Nanobody design against a Halomonas integrase arm-type DNA-binding domain

This site asked a binder to satisfy two kinds of chemistry at once: a strand whose backbone offered hydrogen bonds between polar and greasy side chains, and a helical face mixing methionine and leucine with glutamine and charged residues. The target was an integrase arm-type DNA-binding domain-containing protein from Halomonas, possibly just one domain of it.

Target sequence: MSANNERRPLNQFNVRRLIDTEGWSEVWDTEVSGFHVRKTSKSASYRLSYRHPITHKRHTLTLGRADQIAFRDAKEAAAQTVSMLARQALSQQVEAVYNQCSATNQSS

Starting nanobody: QVQLVESGGGLVQPRGSLRLSCAASGFTFSDLSMSWYRQAPGKEREMVSTIDPDGSDTNYSDSVKGRFTISRDNAKNTVYLHMNSLKPEDTAVYYCNAPPLPSGPWGQGTQVTVSS

Predicted structure:
């Protein structure tokens, strides 16, 4: 039985159904990469898995319990975290290029 | 009602140590990953370290790995950043954070200055 990580566009209704289902499961959002809901026998939590753009290691952030924060807030948090991490990586890359340019010619 | 209060920053000599604290209130602290960020003059805010709700999974940026240690005390609703072997490059305002970002609670920050 191939019970692979299920992927679908998450919404408040399919998350509520997941919360009410017995057993362990994970469902991964198709819109925000890495955003998923993880259900254990005791609880369900919204999580974001990502590869850190500076350290290159894979990490998972727990954004909150699904029974304590709204789906929309969790999805927005996931999207904003991805955006912030991408800006952090871009800022580091731009800084490296700028330093190289400053060493060989003047920036304008 | 939701508050994050950083403390422990200051002026320190190179290779010195500091411990930052972040006291949290107004939310269920033990359900959330916590993070430390920093922002140096002229740079974007960057993630320094994260810790999962039970403290068993910690993450560090390459620039601080081996020098900084994140920890938490869920009974006191507090997250810590133990900073050793400090360098001038560590000079920044340090912030603790709880999801959701960026609309989640941010502390006001604590200044760490490492003299050169």
């Amino acid at each position: 039985m191939s019970a692979n990580n299920e992927r679908r566009p998450l919404n408040q209704f399919n998350v509520r159904r997941l919360i009410d289902t017995e057993g362990w499961s994970e469902v991964w959002d198709t819109e925000v990469s890495g955003f998923h809901v993880r259900k254990t026998s005791k609880s369900a939590s919204y999580r974001l898995s990502y590869r850190h753009p500076i350290t290159h290691k894979r990490h998972t952030l727990t954004l909150g319990r699904a029974d304590q924060i709204a789906f929309r807030d969790a999805k927005e948090a996931a999207a904003q975290t991805v955006s912030m991490l991408a800006r952090q990586a871009l800022s580091q890359q731009v800084e490296a290029v700028y330093n190289q340019c400053s060493a060989t010619n003047q920036s304008s | 009602q939701v508050q994050l209060v950083e403390s422990g920053g200051g002026l320190v000599q190179p290779r010195g140590s500091l411990r930052l604290s972040c006291a949290a209130s107004g939310f269920t602290f033990s359900d959330l990953s916590m993070s430390w960020y920093r922002q140096a003059p002229g740079k974007e805010r960057e993630m320094v370290s994260t810790i999962d709700p039970d403290g068993s999974d910690t993450n560090y940026s390459d620039s601080v790995k081996g020098r900084f240690t994140i920890s938490r005390d869920n009974a006191k609703n507090t997250v810590y950043l133990h900073m050793n072997s400090l360098k001038p490059e560590d000079t920044a305002v340090y912030y603790c954070n709880a999801p959701p970002l960026p609309s989640g609670p941010w502390g006001q920050g604590t200044q760490v200055t490492v003299s050169s």

Nothing was measured; every structure and outcome here came from a prediction model. Numbering runs sequentially along each chain, without an antibody scheme. Each variant was made from the incumbent, the best design so far, and compared with it.

The first variant changed S to A at position 33 in CDR1, and P to L at position 99 and S to P at position 103 in CDR3. The binder's S33 lay against target L61 and hydrogen bonded to the T62 backbone, its P99 met target L63, and its S103 grazed target Q80. With these mutations, predicted affinity fell. The model could not place the variant reliably. Losing the hydroxyl at 33 may have mattered, but so may moving a proline within CDR3.

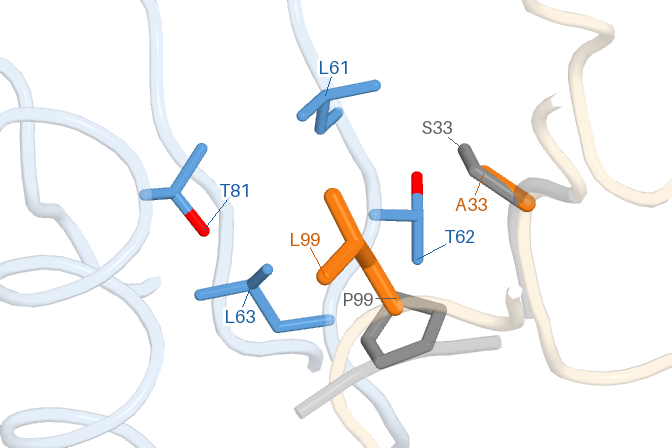
S to A at position 33 and P to L at position 99, overlaid on the incumbent's pose, with old side chains gray, new ones orange and target L61, T62, L63 and T81 blue. The close-ups each come from a single predicted structure, whose polar contacts are dashed; the description keeps to bonds found in a majority of the models.

Next came L to D at position 32, where the CDR1 leucine brushed target T62, L63 and G64. Relative to the incumbent, predicted binding deteriorated, and no dependable complex emerged. A carboxylate was probably costly beside this uncharged, partly greasy stretch.

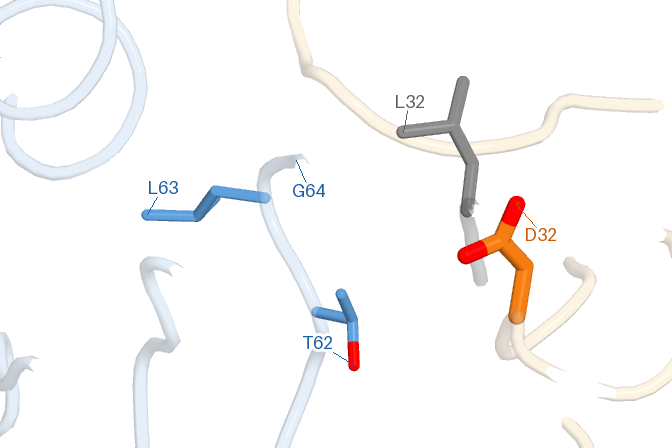
L to D at position 32, with target T62, L63 and G64.

The mutation S to H at position 33 replaced only the serine bonded to the target's T62 backbone. The model reported impaired binding and left the binder's placement uncertain. An imidazole may have been too bulky where the two backbones approached closely.

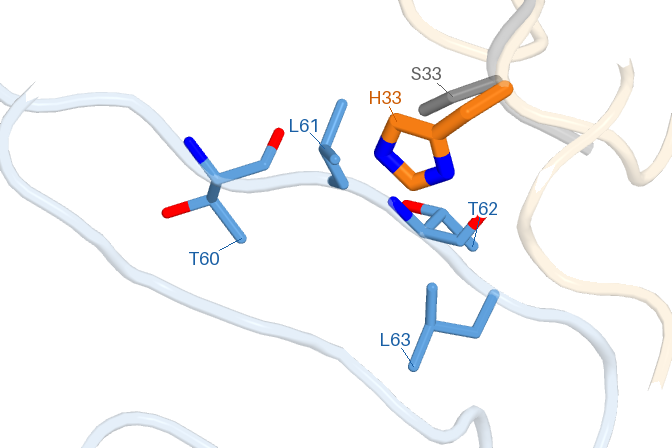
S to H at position 33, overlaid on the incumbent's pose, with target T60 through L63.

The mutation S to L at position 33 put a hydrophobic side chain where serine had touched target L61 and T62. It left the nanobody a weaker predicted binder, without a trustworthy pose. Leucine could not hydrogen bond through its side chain and, like histidine, probably needed too much room.

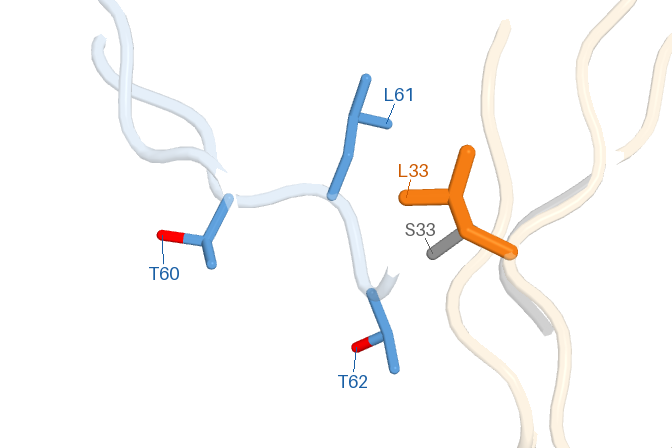
S to L at position 33, overlaid on the incumbent's pose, with target T60, L61 and T62.

The following variant carried P to F at position 102, where the CDR3 proline rested against Q80 on the target's helix. This helped computed binding, and the variant became the incumbent. Phenylalanine kept the same partner, so the contacts did not explain the gain, though more nonpolar surface against the helix may have contributed.

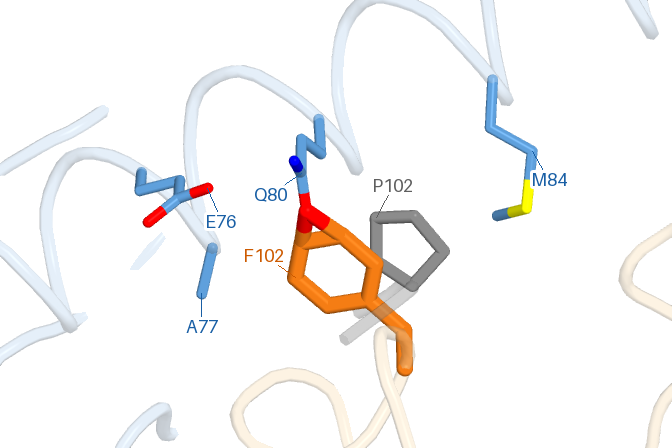
P to F at position 102, with target E76, A77, Q80 and M84.

One variant combined L to V at position 32, S to K at position 33 and P to A at position 53 in CDR2. The leucine had skimmed target T62 through G64, the serine had bonded to T62, and the proline had leaned on T62. With these installed, the nanobody was predicted to be a far inferior binder and could not be reliably docked. Lysine's length at 33 was a plausible cause, though it was not isolated.

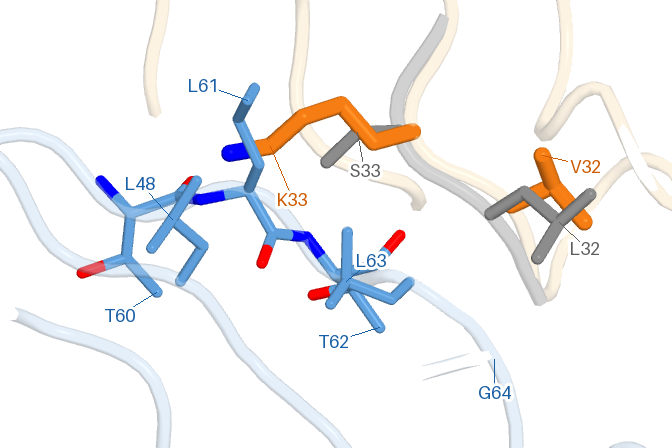
S to K at position 33 and L to V at position 32, overlaid on the incumbent's pose, with target L48 and T60 through G64.

In CDR2, D to Q at position 52 replaced an aspartate that only just reached target T60. Predicted affinity rose, and the mutation was kept. Glutamine settled against T60, and the binder's D57 gained contact with target H59, while a salt bridge from framework K43 to target E95 disappeared. The longer, neutral side chain probably fitted the strand better and may have eased repulsion with nearby D57.

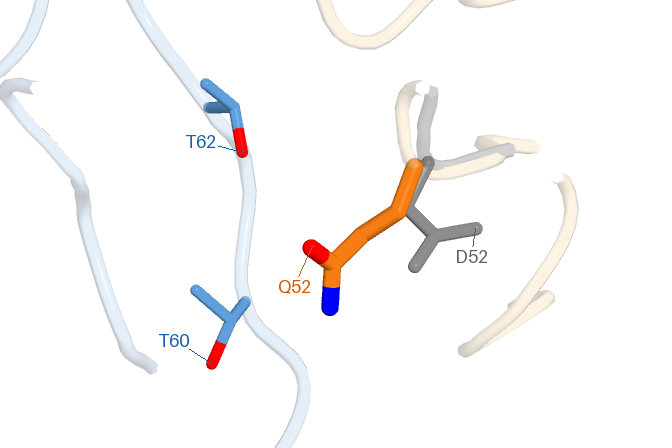
D to Q at position 52, with target T60 and T62.

Another variant joined S to D at position 30, L to Y at position 32 and P to T at position 100. The serine had no steady partner, the leucine lightly touched target T62 through G64, and the CDR3 proline sat against target I69. Modelled binding improved over the incumbent, and all three mutations were carried forward.

The binder's Y32 now lay against target L63 and G64, its T100 touched L63 and hydrogen bonded to that residue's backbone, and its D30 stayed free. Binder P99 shifted from target L63 to L61, and framework M47 lost target M84. Closer engagement of the strand was a likely reason, but no single mutation could be credited.

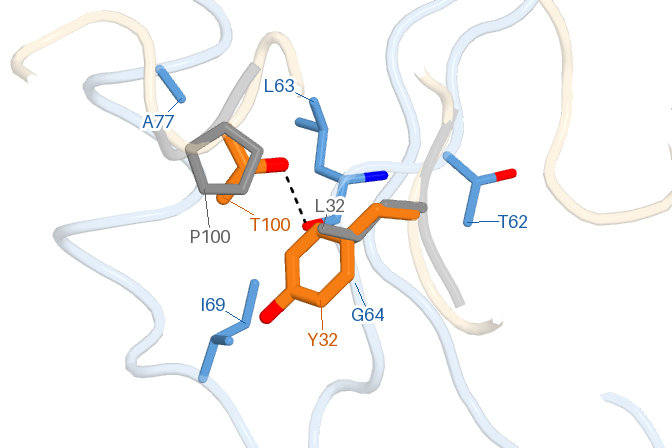
P to T at position 100 and L to Y at position 32, with target T62, L63, G64, I69 and A77.

The mutation L to W at position 101 altered a CDR3 residue with no consistent target contact. The model indicated improved binding, making this the incumbent. Tryptophan merely grazed target I69, too little to explain the gain; it may instead have steadied the loop.

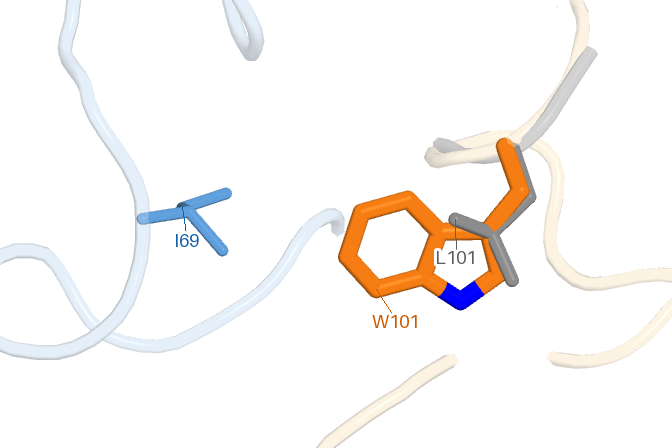
L to W at position 101, with target I69.

Then came S to D at position 33, T to S at position 58 and P to N at position 99. The serine was bonded to target T62, the CDR2 threonine brushed target H59, and the proline covered target L61. These left a much weaker predicted binder with no settled pose. A charge against the target's backbone, or a polar amide against its L61, could each have been responsible.

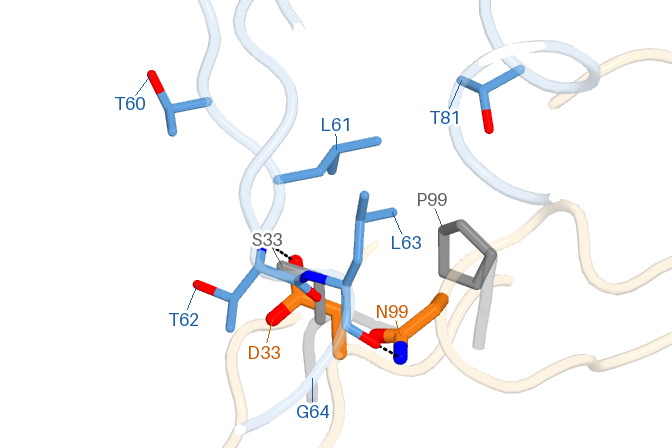
S to D at position 33 and P to N at position 99, with target T60 through G64 and T81.

The mutation N to Q at position 59 lengthened a CDR2 amide that hydrogen bonded to target Y50 and H59. It neither helped nor hurt predicted binding appreciably, and the incumbent stayed. Glutamine kept the Y50 bond and still touched H59 without bonding to it, suggesting that the H59 bond was dispensable.

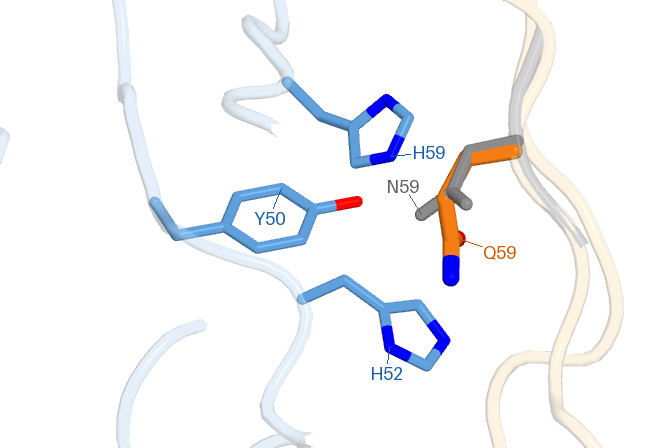
N to Q at position 59, with target Y50, H52 and H59.

The mutation S to R at position 103 replaced a serine that by now hydrogen bonded to target Q80. With arginine installed, the nanobody was a roughly equivalent predicted binder, and the mutation was not kept. Arginine formed a salt bridge with target E76, while the binder's F102 moved off target M84, which it had come to touch, toward E76 and A77. These exchanges may simply have cancelled.

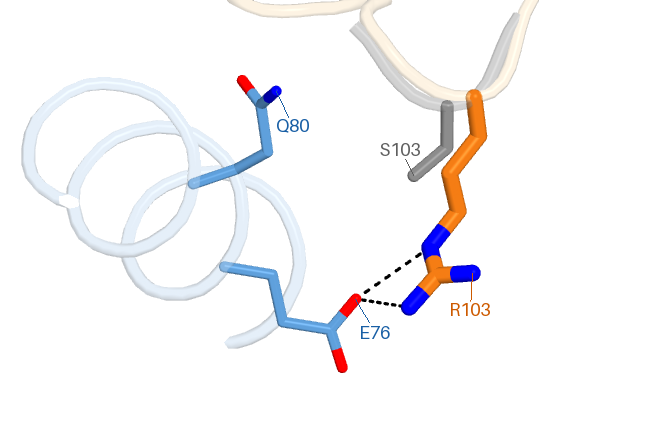
S to R at position 103, with target E76 and Q80.

A further variant combined D to Q at position 31, S to F at position 33 and D to Q at position 57. The binder's D31 lay against target R65, its S33 against L61 and T62, and its D57 hydrogen bonded to H59 and the T60 backbone. Predicted affinity fell sharply, and the model found no convincing arrangement. Crowding at 33 fitted the earlier results, but removing the aspartates could also have contributed.

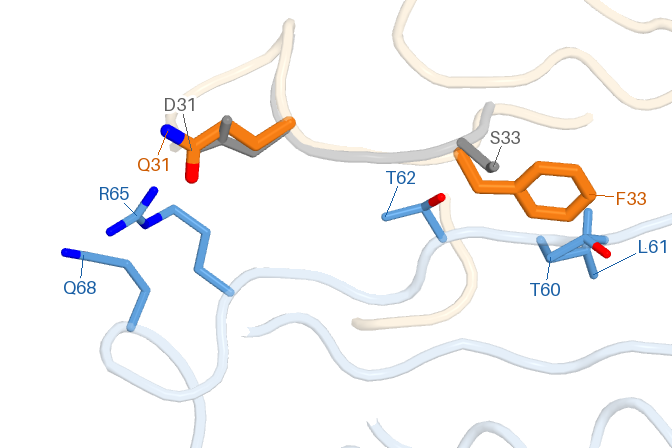
S to F at position 33 and D to Q at position 31, overlaid on the incumbent's pose, with target T60, L61, T62, R65 and Q68.

The mutation F to I at position 102 exchanged the ring lying on target Q80 and M84 for a branched side chain. Computed binding was essentially unchanged, so the incumbent stood. Isoleucine kept both partners and added target A77 and T81, and binder K43 regained its salt bridge to target E95. This patch apparently did not require an aromatic ring.

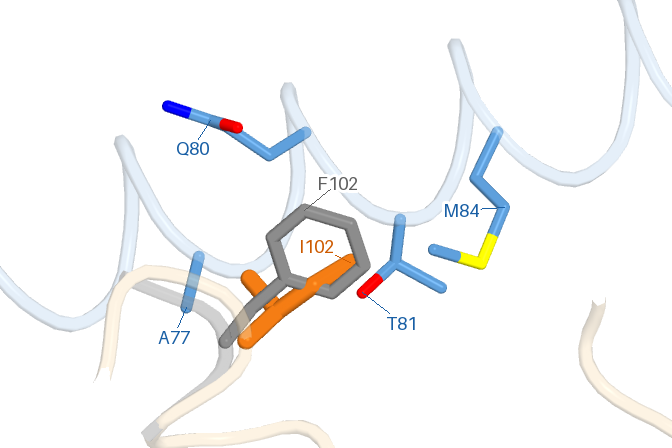
F to I at position 102, with target A77, Q80, T81 and M84.

Within CDR3, one variant made T to I at position 100, F to P at position 102 and S to N at position 103. The threonine had bonded to the target's L63 backbone, the phenylalanine had covered Q80 and M84, and the serine had bonded to Q80. The model showed about the same binding, and the incumbent remained. Isoleucine lost the hydrogen bond but touched target L63, I69 and A74; proline met A77 and Q80; asparagine preserved the Q80 bond. Broader nonpolar contact at 100 may have offset the return to proline.

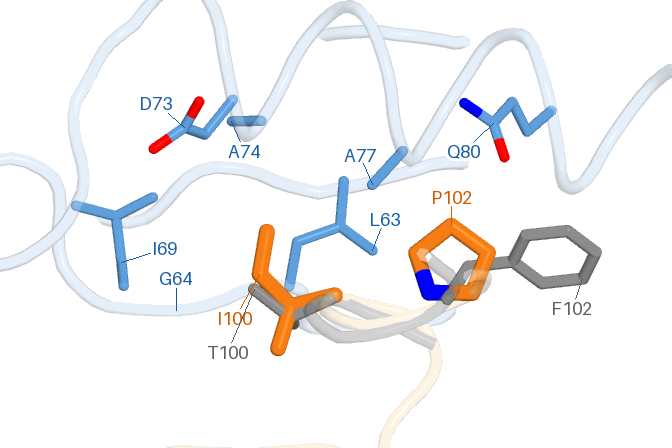
T to I at position 100 and F to P at position 102, with target L63, G64, I69, D73, A74, A77 and Q80.

The mutation Y to V at position 32 shrank a side chain that rested on target L63, G64 and I69. It left an about equally good predicted binder and was not adopted. Valine only skimmed target T62 through G64, so the ring's contacts seemed unnecessary here. That also made valine a less likely cause of the earlier loss alongside lysine at 33.

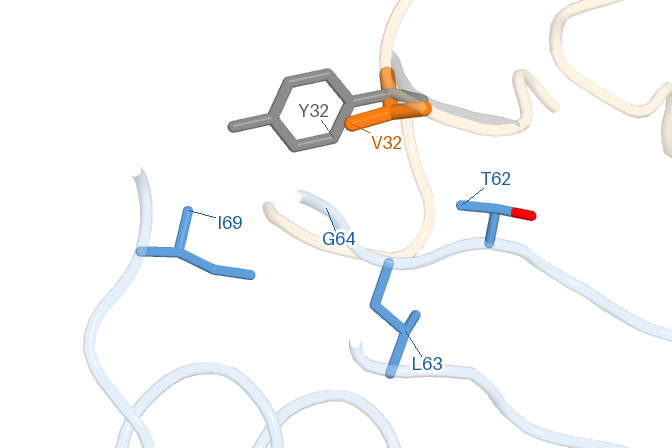
Y to V at position 32, with target T62, L63, G64 and I69.

The best design was therefore the variant that introduced W101, which also carried D30, Y32, Q52, T100 and F102. It was predicted to bind far better than the start, with a confidently modelled interface.

Final nanobody: QVQLVESGGGLVQPRGSLRLSCAASGFTFDDYSMSWYRQAPGKEREMVSTIQPDGSDTNYSDSVKGRFTISRDNAKNTVYLHMNSLKPEDTAVYYCNAPTWFSGPWGQGTQVTVSS

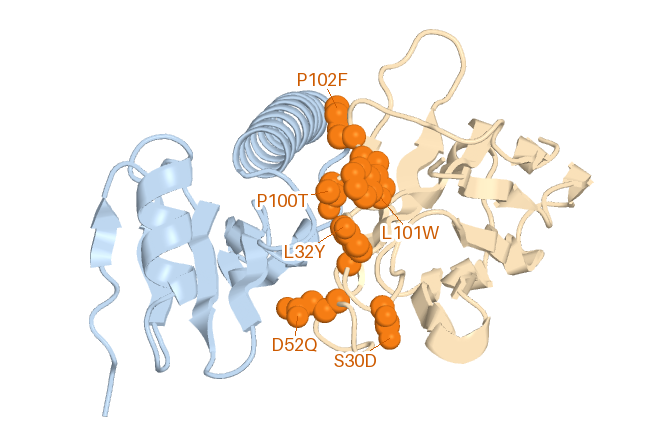
The final complex, with the target pale blue, the binder pale orange and side chains differing from the start as orange spheres.

Overall, the predictions favored a binder fitted closely to the target's strand from H59 to G64. Its anchor appeared to be binder S33, bonded to the target's T62 backbone. Every variant replacing that serine fared worse, although only histidine and leucine were tested alone. Glutamine was preferred to aspartate at binder position 52, where it finally bonded to the target's T60 backbone, and either amide served at 59. Position 32 accepted tyrosine or valine, while aspartate did worse than leucine.

In CDR3, the predictions favored tryptophan at 101 and a sizeable hydrophobic residue at 102, facing target Q80 and M84. Position 100 tolerated threonine or, with accompanying mutations, isoleucine, and 103 accepted several polar residues. Framework Y37, E44, E46 and M47 met the target's helix from M84 to Q88 but were never varied. The predictions argued for avoiding bulk at 33 and negative charge at 32, and for caution with D31, P53, D57 and P99, which were replaced only in losing combinations. Extra contacts or a new salt bridge did not by themselves ensure better predicted binding.